Q: How does a binder grip a site made of greasy helical side chains and loops rich in proline and glycine?

A: Generally, by covering nonpolar surface closely while satisfying exposed backbone groups. Here the site belongs to nucleoid-associated protein Ferpe_1091 from Thermotogales, and the binder is a helical miniprotein of 90 residues. The structures are models, so every effect on binding is a prediction rather than a measurement.

Q: The target sequence is: MKKLKSFGGRNLGGGGGAPGIPKNFAELQRLQMKMEEELKNLEESFAQEQVEVEVGGGALKIVATCDRQIRDIVYDKELLDDLEMFNDMLKTAMSEVWQKVESIREEKTNEIIAKYNPLA

The starting binder, our initial running best, is: SDEDARRKRAMIAALRRMIDALEDLMERDPENAEFLRALKNAVKSFKDYVERQPADEISEEAEAMLQSARRILNFIMAGAAKRQRRRRSD

Backbone model:
């Protein structure tokens, strides 16, 4: 079969010989495909969504995107005077930035899921 | 052929199990019974369509529709399971 009988397609001489695929089921398929497209578009959008964290009163800043990529680490050079503290501050900042990233990802994903699944 | 008939019966059995699962869920989630009934009716319409087809005329499109129904059911059931966990986490 041609991949579709478009809505404007003609029957052979006005007679549809084959049974139609159920319309209520076709609508469910359409909604599922739409949701999957929205989730795919959301996933692609995470690369452009930035988050920032600062620790040490702004002495250390981490910039990341919601696709889980670190984009920049900015720090005051005075932190080099105490590398153990600098390392501890990095660990704290990394923990915070990943928490923000995962929170944003979860919130936006759940918004789409709830749009299509009343039981969610 | 025998293979065609077996495939048709397997499709119908799978769709029947999906309908049974939706009926069970409707009893456990009356707040969403109207939505679940519409979903069940759509799956039943597809099952009735498959039953009317000669086994050797069931198309690749019908097989894709079965896979789609399975994904839809899994999606709905996952939401139900998540909701139940939220109600129990106090």
């Amino acid at each position: 079969m041609k991949k579709l009988k478009s809505f404007g397609g003609r029957n052979l001489g006005g007679g549809g010989g084959a049974p139609g695929i159920p319309k209520n089921f076709a609508e469910l398929q359409r909604l599922q495909m739409k949701m999957e497209e929205e989730l795919k578009n959301l996933e692609e959008s995470f690369a452009q969504e930035q988050v920032e964290v600062e620790v040490g009163g702004g002495a250390l800043k981490i910039v990341a995107t919601c696709d889980r990529q670190i984009r920049d680490i900015v720090y005051d050079k005075e932190l080099l005077d105490d590398l153990e503290m600098f390392n501890d501050m990095l660990k704290t900042a990394m923990s915070e930035v990943w928490q923000k990233v995962e929170s944003i990802r979860e919130e936006k994903t759940n918004e789409i899921i709830a749009k299509y699944n009343p039981l969610a | 052929s025998d293979e065609d008939a077996r495939r048709k019966r397997a499709m119908i059995a799978a769709l029947r199990r999906m309908i049974d699962a939706l009926e069970d869920l409707m009893e456990r989630d009356p707040e969403n019974a109207e939505f679940l009934r519409a979903l069940k009716n759509a799956v039943k319409s597809f099952k009735d369509y498959v039953e009317r087809q000669p086994a050797d005329e069931i198309s690749e499109e019908a097989e894709a529709m079965l896979q789609s129904a399975r994904r839809i059911l899994n999606f709905i059931m996952a939401g139900a399971a998540k909701r139940q966990r939220r109600r129990r986490s106090d």

Each step mutates the running best and is compared with it. What does M65→V + R71→T + R86→L do?

A: In helix 3, M65 touches target I21 and F25, R71 forms a salt bridge with target E36, and R86 hydrogen-bonds to the backbone of target A120. The combination is predicted to weaken binding greatly. No reliable pose emerges, and the blame cannot be divided among the mutations.

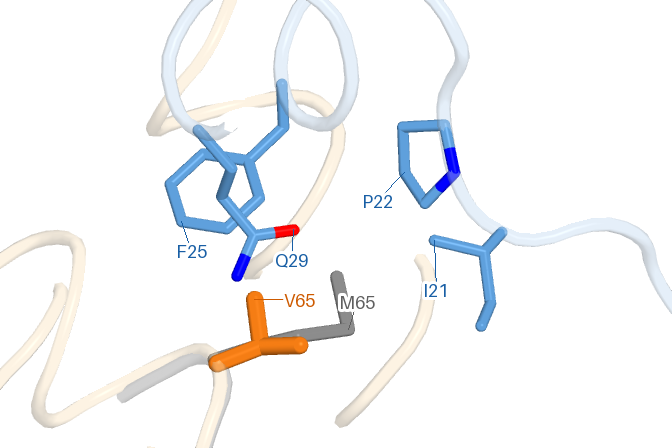
M65→V overlaid on the earlier pose near target I21, P22, F25 and Q29, with the old side chain gray, the new one orange and target residues blue. Only one of the repeated predictions is pictured each time, with dashes for its possible hydrogen bonds; the discussion ignores those that don't recur across predictions.

Q: What about Y49→H, in helix 2?

A: Y49 lies against target G20, I21 and P22. Histidine is expected to hurt badly. The binder's placement becomes uncertain, perhaps because a smaller, more polar ring covers this loop poorly.

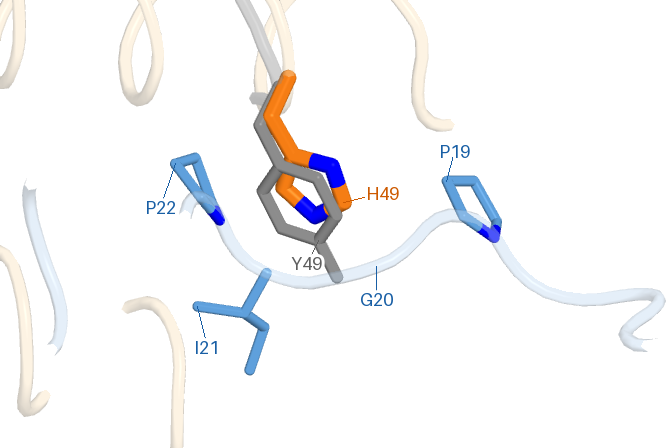
Y49→H overlaid on the earlier pose beside target P19, G20, I21 and P22.

Q: And F75→L, in helix 3?

A: F75 contacts target M35, I113, Y116 and N117, and makes a backbone hydrogen bond with N117. Leucine is predicted to weaken binding sharply. Again there is no dependable pose, which suggests that the ring's size and shape matter beyond its greasiness.

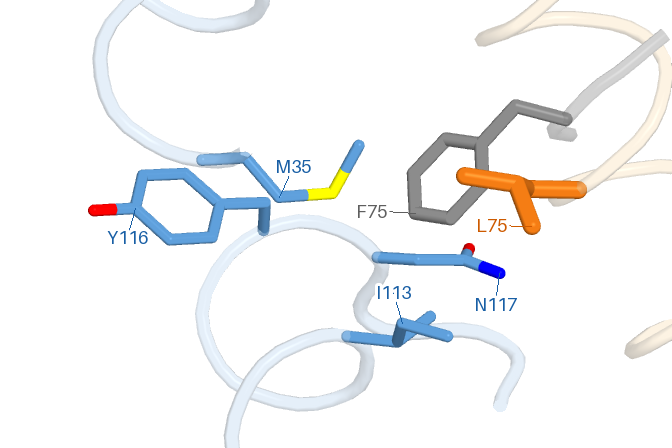
F75→L with target M35, I113, Y116 and N117.

Q: How does R71→H fare?

A: R71 is the salt-bridge partner of target E36. Predicted binding stays about the same. Histidine merely brushes target Q32, so the bridge seems dispensable.

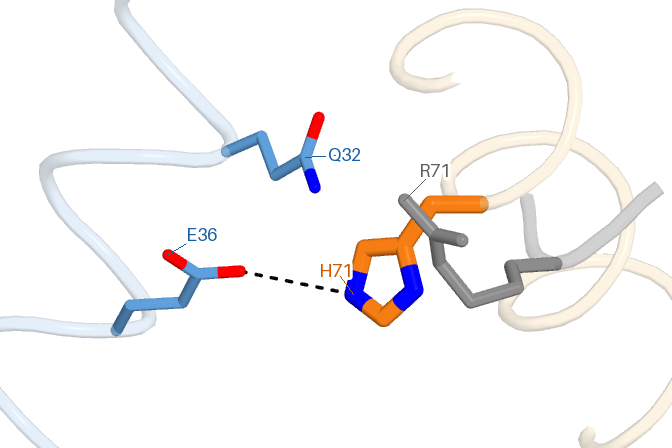
R71→H with target Q32 and E36.

Q: What happens with A64→V?

A: A64, in helix 3, has no lasting contact with the target. The mutation is expected neither to help nor to hurt. Valine also stays out of the interface.

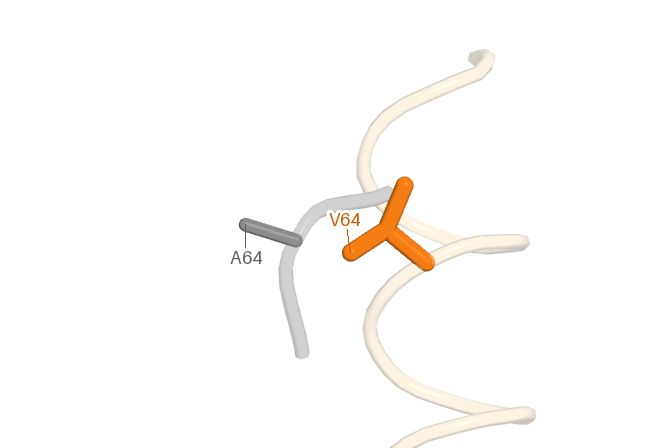
A64→V, with no target residue close enough to draw.

Q: And R86→N?

A: R86 donates a hydrogen bond to the backbone of A120, the target's last residue. A large loss of binding is predicted. Asparagine makes no persistent contact, and this pose may depend on arginine's reach or charge.

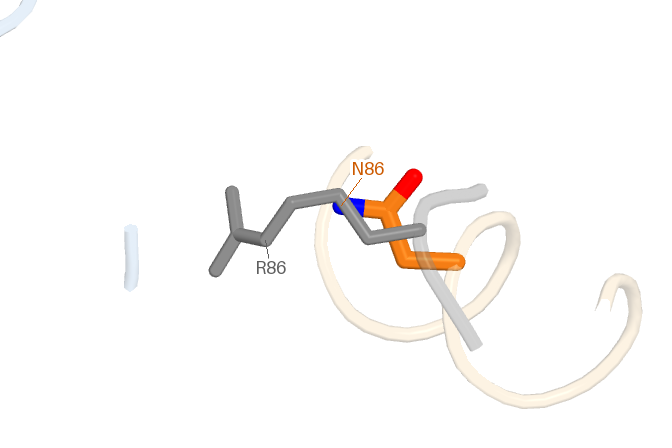
R86→N, with the old binder overlaid on the new pose and no target residue close enough to draw.

Q: What does I72→G do?

A: I72, in helix 3, rests against target L28 and Q32. Glycine is predicted to strengthen binding, and this design becomes the running best. G72 only grazes target F25 and L28, but the binder repositions. Its L39 gains target N24 and F25 and its V43 gains F25, while its A42 loses N24, F25 and L28. Glycine usually costs helix stability, but here the freed space probably lets the partners settle into a better fit.

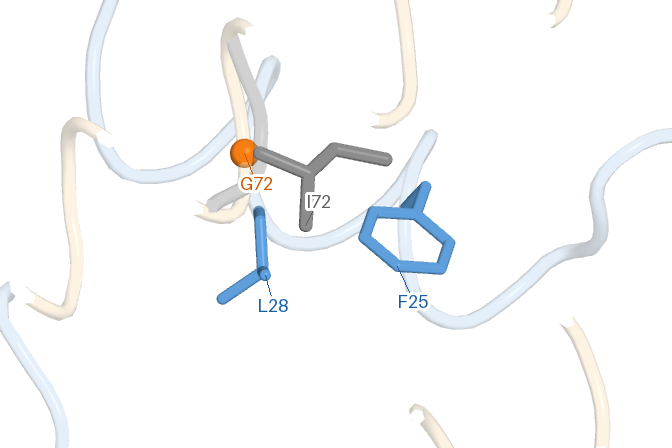
I72→G near target F25 and L28, with the old binder overlaid on the new pose.

Q: With G72 in place, what about I76→L?

A: I76, in helix 3, now touches target L28 and L119. Little change in binding is expected. Leucine keeps both and adds target P118, while binder L39 loses target L28, possibly an even trade.

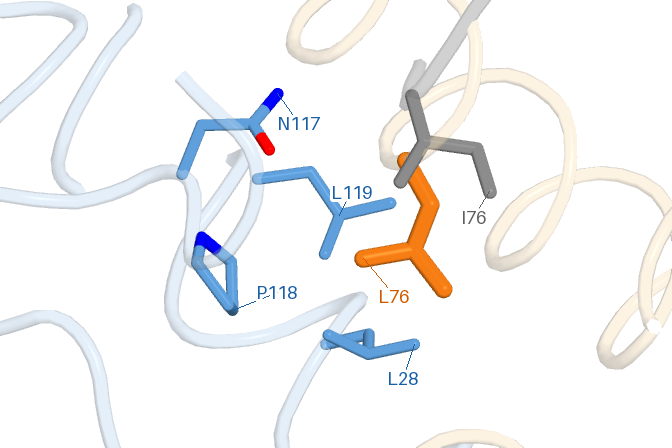
I76→L with target L28, N117, P118 and L119.

Q: And Y49→D + I76→L + R86→F?

A: In the running best, Y49 lies along target G17, A18 and P19, I76 meets L28 and L119, and R86 only skims A120. Predicted binding is essentially unchanged. L76 again adds target P118, while D49 and F86 have no regular partners. The pose moves, binder L39 loses target L28, and binder R83 loses its hydrogen bond to the backbone of target L119. Y49 and R86 seem less important here than in the starting design, though the mutations could mask one another.

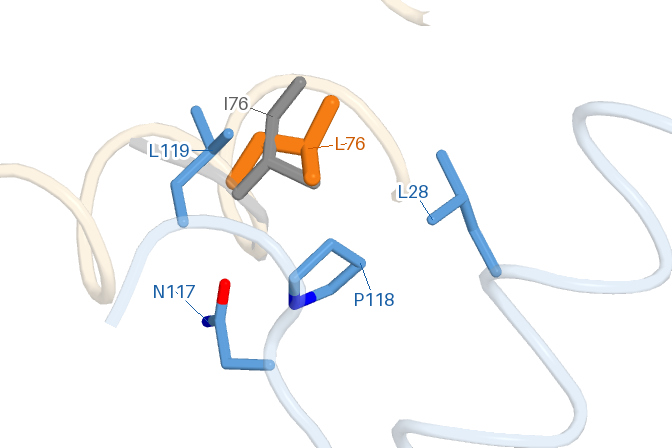
I76→L near target L28, P118 and L119, with the old binder overlaid on the new pose.

Q: What comes of M65→I + A69→M + K82→L?

A: All sit in helix 3: M65 against target P19, G20 and I21, A69 against I21 and F25, and K82 against I113. Together they are expected to help, and all are carried into the running best. I65 adds target F7, M69 touches P22 and F25, and L82 meets N110 and I113. Binder A38 also gains a backbone hydrogen bond with target N24, and binder A42 regains F25. Fuller nonpolar coverage is a plausible reason, but no single mutation can take the credit.

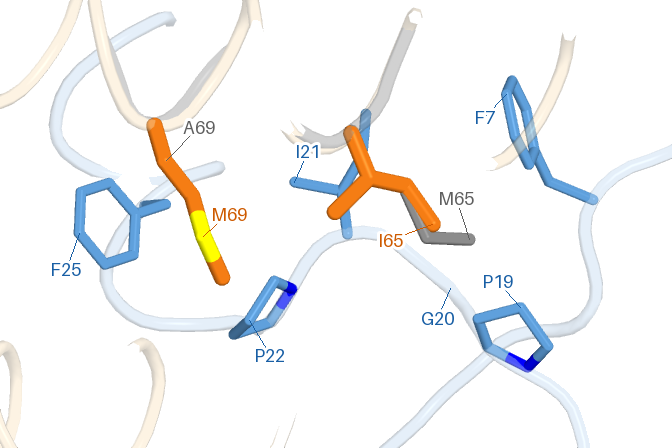
M65→I + A69→M near target F7, P19, I21, P22 and F25, with the old binder overlaid on the new pose.

Q: What about E60→S + G79→A + A80→T?

A: In helix 3, E60 has no stable target contact, G79 lightly touches target N117, L119 and A120, and A80 sits against L119. This set is predicted to weaken binding severely. A79 presses on target P118 and L119, while T80 hardly reaches L119. Binder N32 gains a hydrogen bond to the backbone of target A120, and binder F75 and I76 gain P118. However, binder L25 and L36 lose L119, and F35 loses P118. Added bulk may displace the target's tail, though no mutation is tested alone.

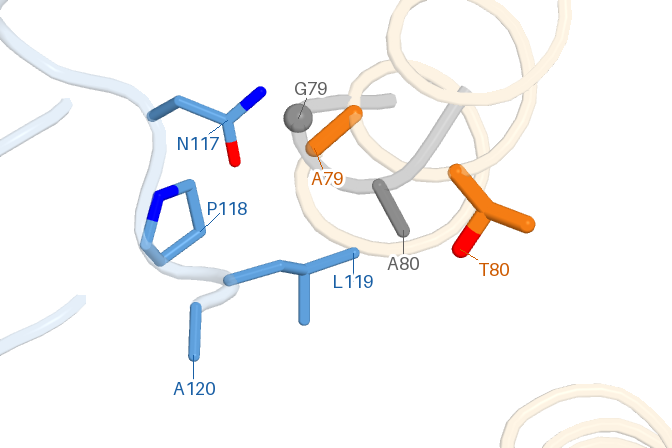
G79→A + A80→T with target N117, P118, L119 and A120.

Q: And A78→L?

A: A78, in helix 3, just grazes target N117. The predicted effect is neutral. Leucine reaches target I113 and binder F75 gains target Y116, so extra contacts need not bring a benefit.

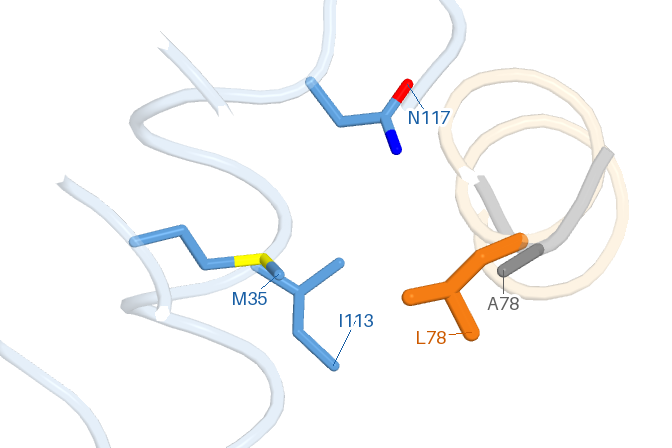
A78→L with target M35, I113 and N117.

Q: What does L39→E + V43→M + F46→E do?

A: In helix 2, L39 covers target N24, F25 and L28, V43 touches F25, and F46 brushes P19. These mutations are expected to hurt greatly. The pose changes: E39 hydrogen-bonds to target N24 and keeps F25 but loses L28, M43 stays on F25, and E46 forms a salt bridge with target R10. Binder Y49 gains R10, and target P22 exchanges binder A42 and M69 for I65. Stripping water from carboxylates beside a greasy patch may cost more than the new bonds repay, although the separate effects are unknown.

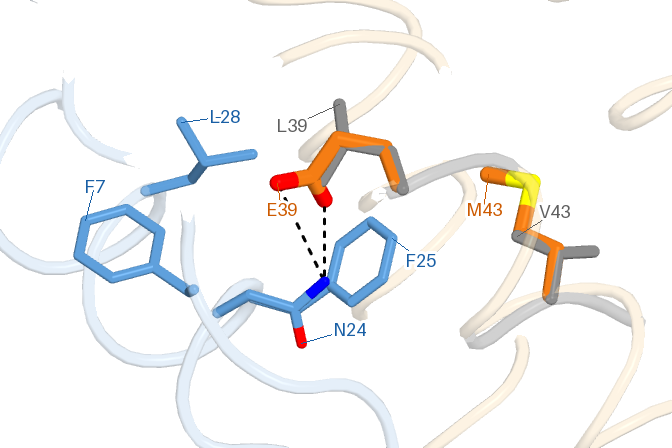
L39→E + V43→M near target F7, N24, F25 and L28, with the old binder overlaid on the new pose.

Q: How about D56→E?

A: D56 sits in a binder loop without a consistent target partner. Binding is predicted to hold level. Glutamate keeps the charge and finds no partner either.

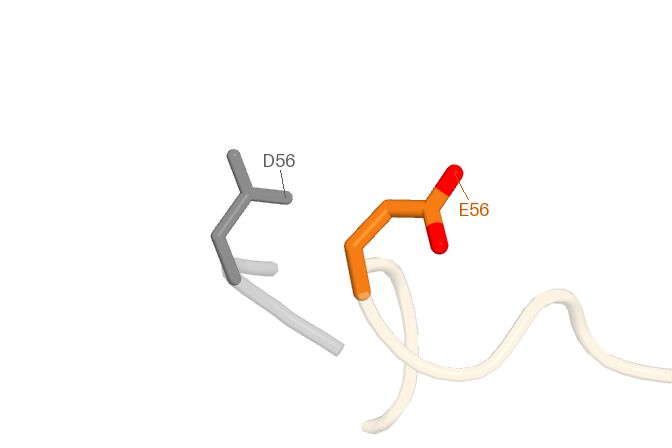
D56→E, with no target residue close enough to draw.

Q: And N32→H?

A: N32, in another binder loop, touches target L119. No real difference in binding is expected. Histidine keeps that contact and hydrogen-bonds to the backbone of target P118, perhaps only replacing a bond to water.

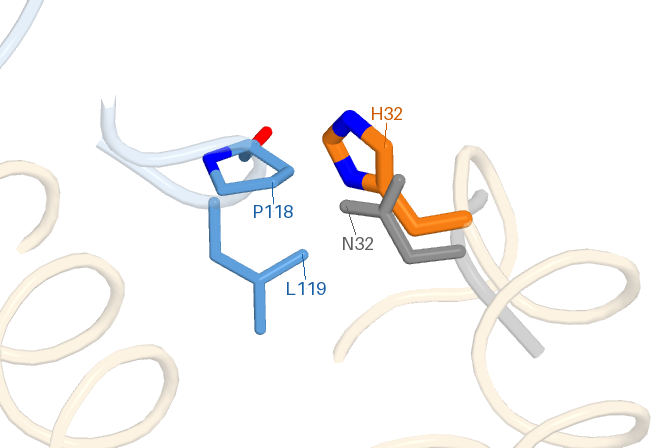
N32→H with target P118 and L119.

Q: What happens with S68→T?

A: S68, in helix 3, lies against target I21. Predicted binding remains much the same. Threonine keeps the contact, and its extra methyl apparently adds little.

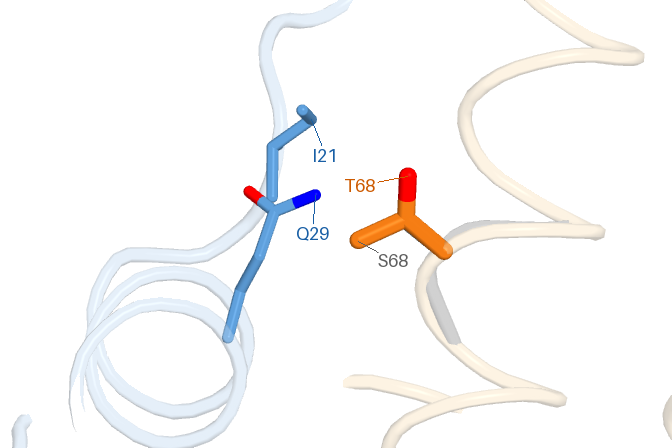
S68→T near target I21 and Q29, with the old binder overlaid on the new pose.

Q: And G72→V?

A: G72 makes only glancing contact with target F25 and L28. Valine is predicted to weaken binding. It nestles against target F25, L28 and Q29, while binder F35 gains L28 and binder S68 hydrogen-bonds to Q29. Yet S68 loses target I21, and binder F75 loses L28. Like the original isoleucine, a branched side chain here probably obstructs the fit of its neighbors.

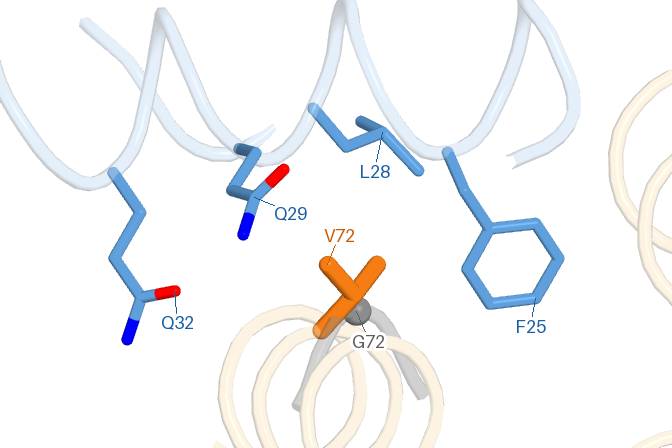
G72→V with target F25, L28, Q29 and Q32.

Q: What about I76→F?

A: I76 spans target L28 and L119. Phenylalanine is expected to hurt considerably. It keeps both and adds target P118, but binder L25 and L36 lose L119, and binder F75 loses L28. Since leucine makes the same contacts and is tolerated, the ring is probably too bulky.

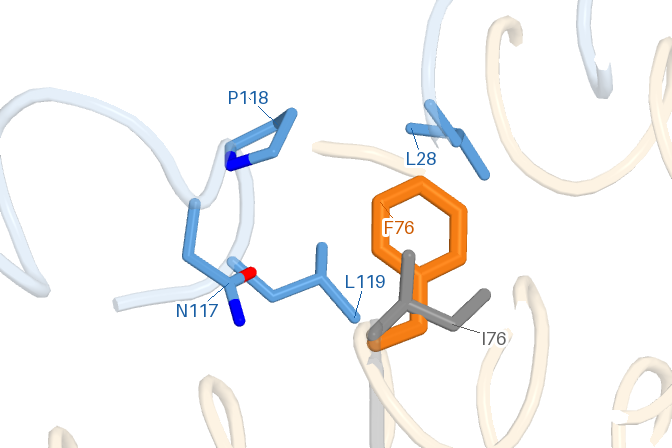
I76→F with target L28, N117, P118 and L119.

Q: And L25→P?

A: Binder L25, in helix 1, touches target L119. The prediction shows no appreciable change in binding. Proline gives up that contact, which therefore seems expendable. Proline normally disrupts helices, and the contacts do not explain its tolerance here.

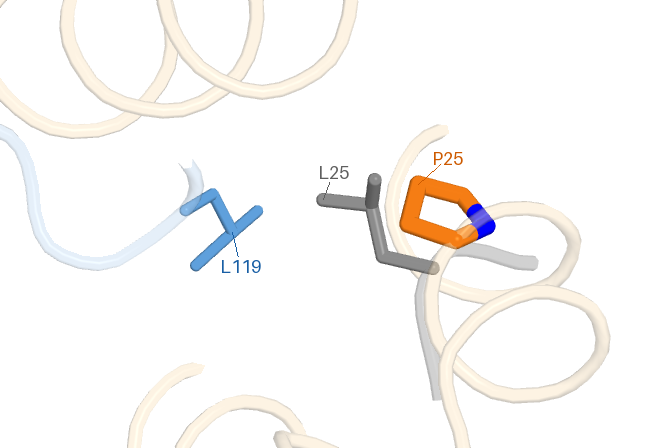
L25→P with target L119.

Q: Which design is best overall?

A: The one carrying I72→G and M65→I + A69→M + K82→L. It is predicted to bind far more strongly than the start, and its interface is modeled with confidence.

Its sequence is: SDEDARRKRAMIAALRRMIDALEDLMERDPENAEFLRALKNAVKSFKDYVERQPADEISEEAEAILQSMRRGLNFIMAGAALRQRRRRSD

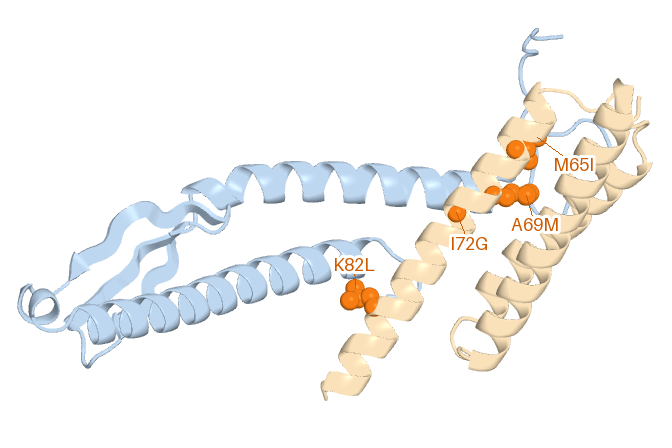
The final complex, with the target pale blue, the binder pale orange and side chains that differ from the start as orange spheres.

Q: What does this target want from a binder?

A: The predictions favor closely fitted nonpolar surfaces. Binder L39, A42, V43, I65 and M69 cover the target region from P19 to L28, and L82 meets target I113, though their individual contributions are unresolved. Position 75, which finally contacts target L28, L31, Q32, M35 and N117, favors phenylalanine over leucine, as tested in the starting design. Position 72 favors glycine over isoleucine or valine, and position 76 suits isoleucine or leucine.

The target's P118 and L119 rest among binder F35, L36, I76 and A80, with binder R83 hydrogen-bonding to the L119 backbone. Binder Y49 and R86 appear important in the starting pose and less so after it shifts.

The predictions argue against an aromatic ring at binder position 76 and, less certainly because those mutations come in groups, against added bulk at 79 and 80 or acidic side chains at 39 and 46. They favor a new contact only when the surrounding fit holds up.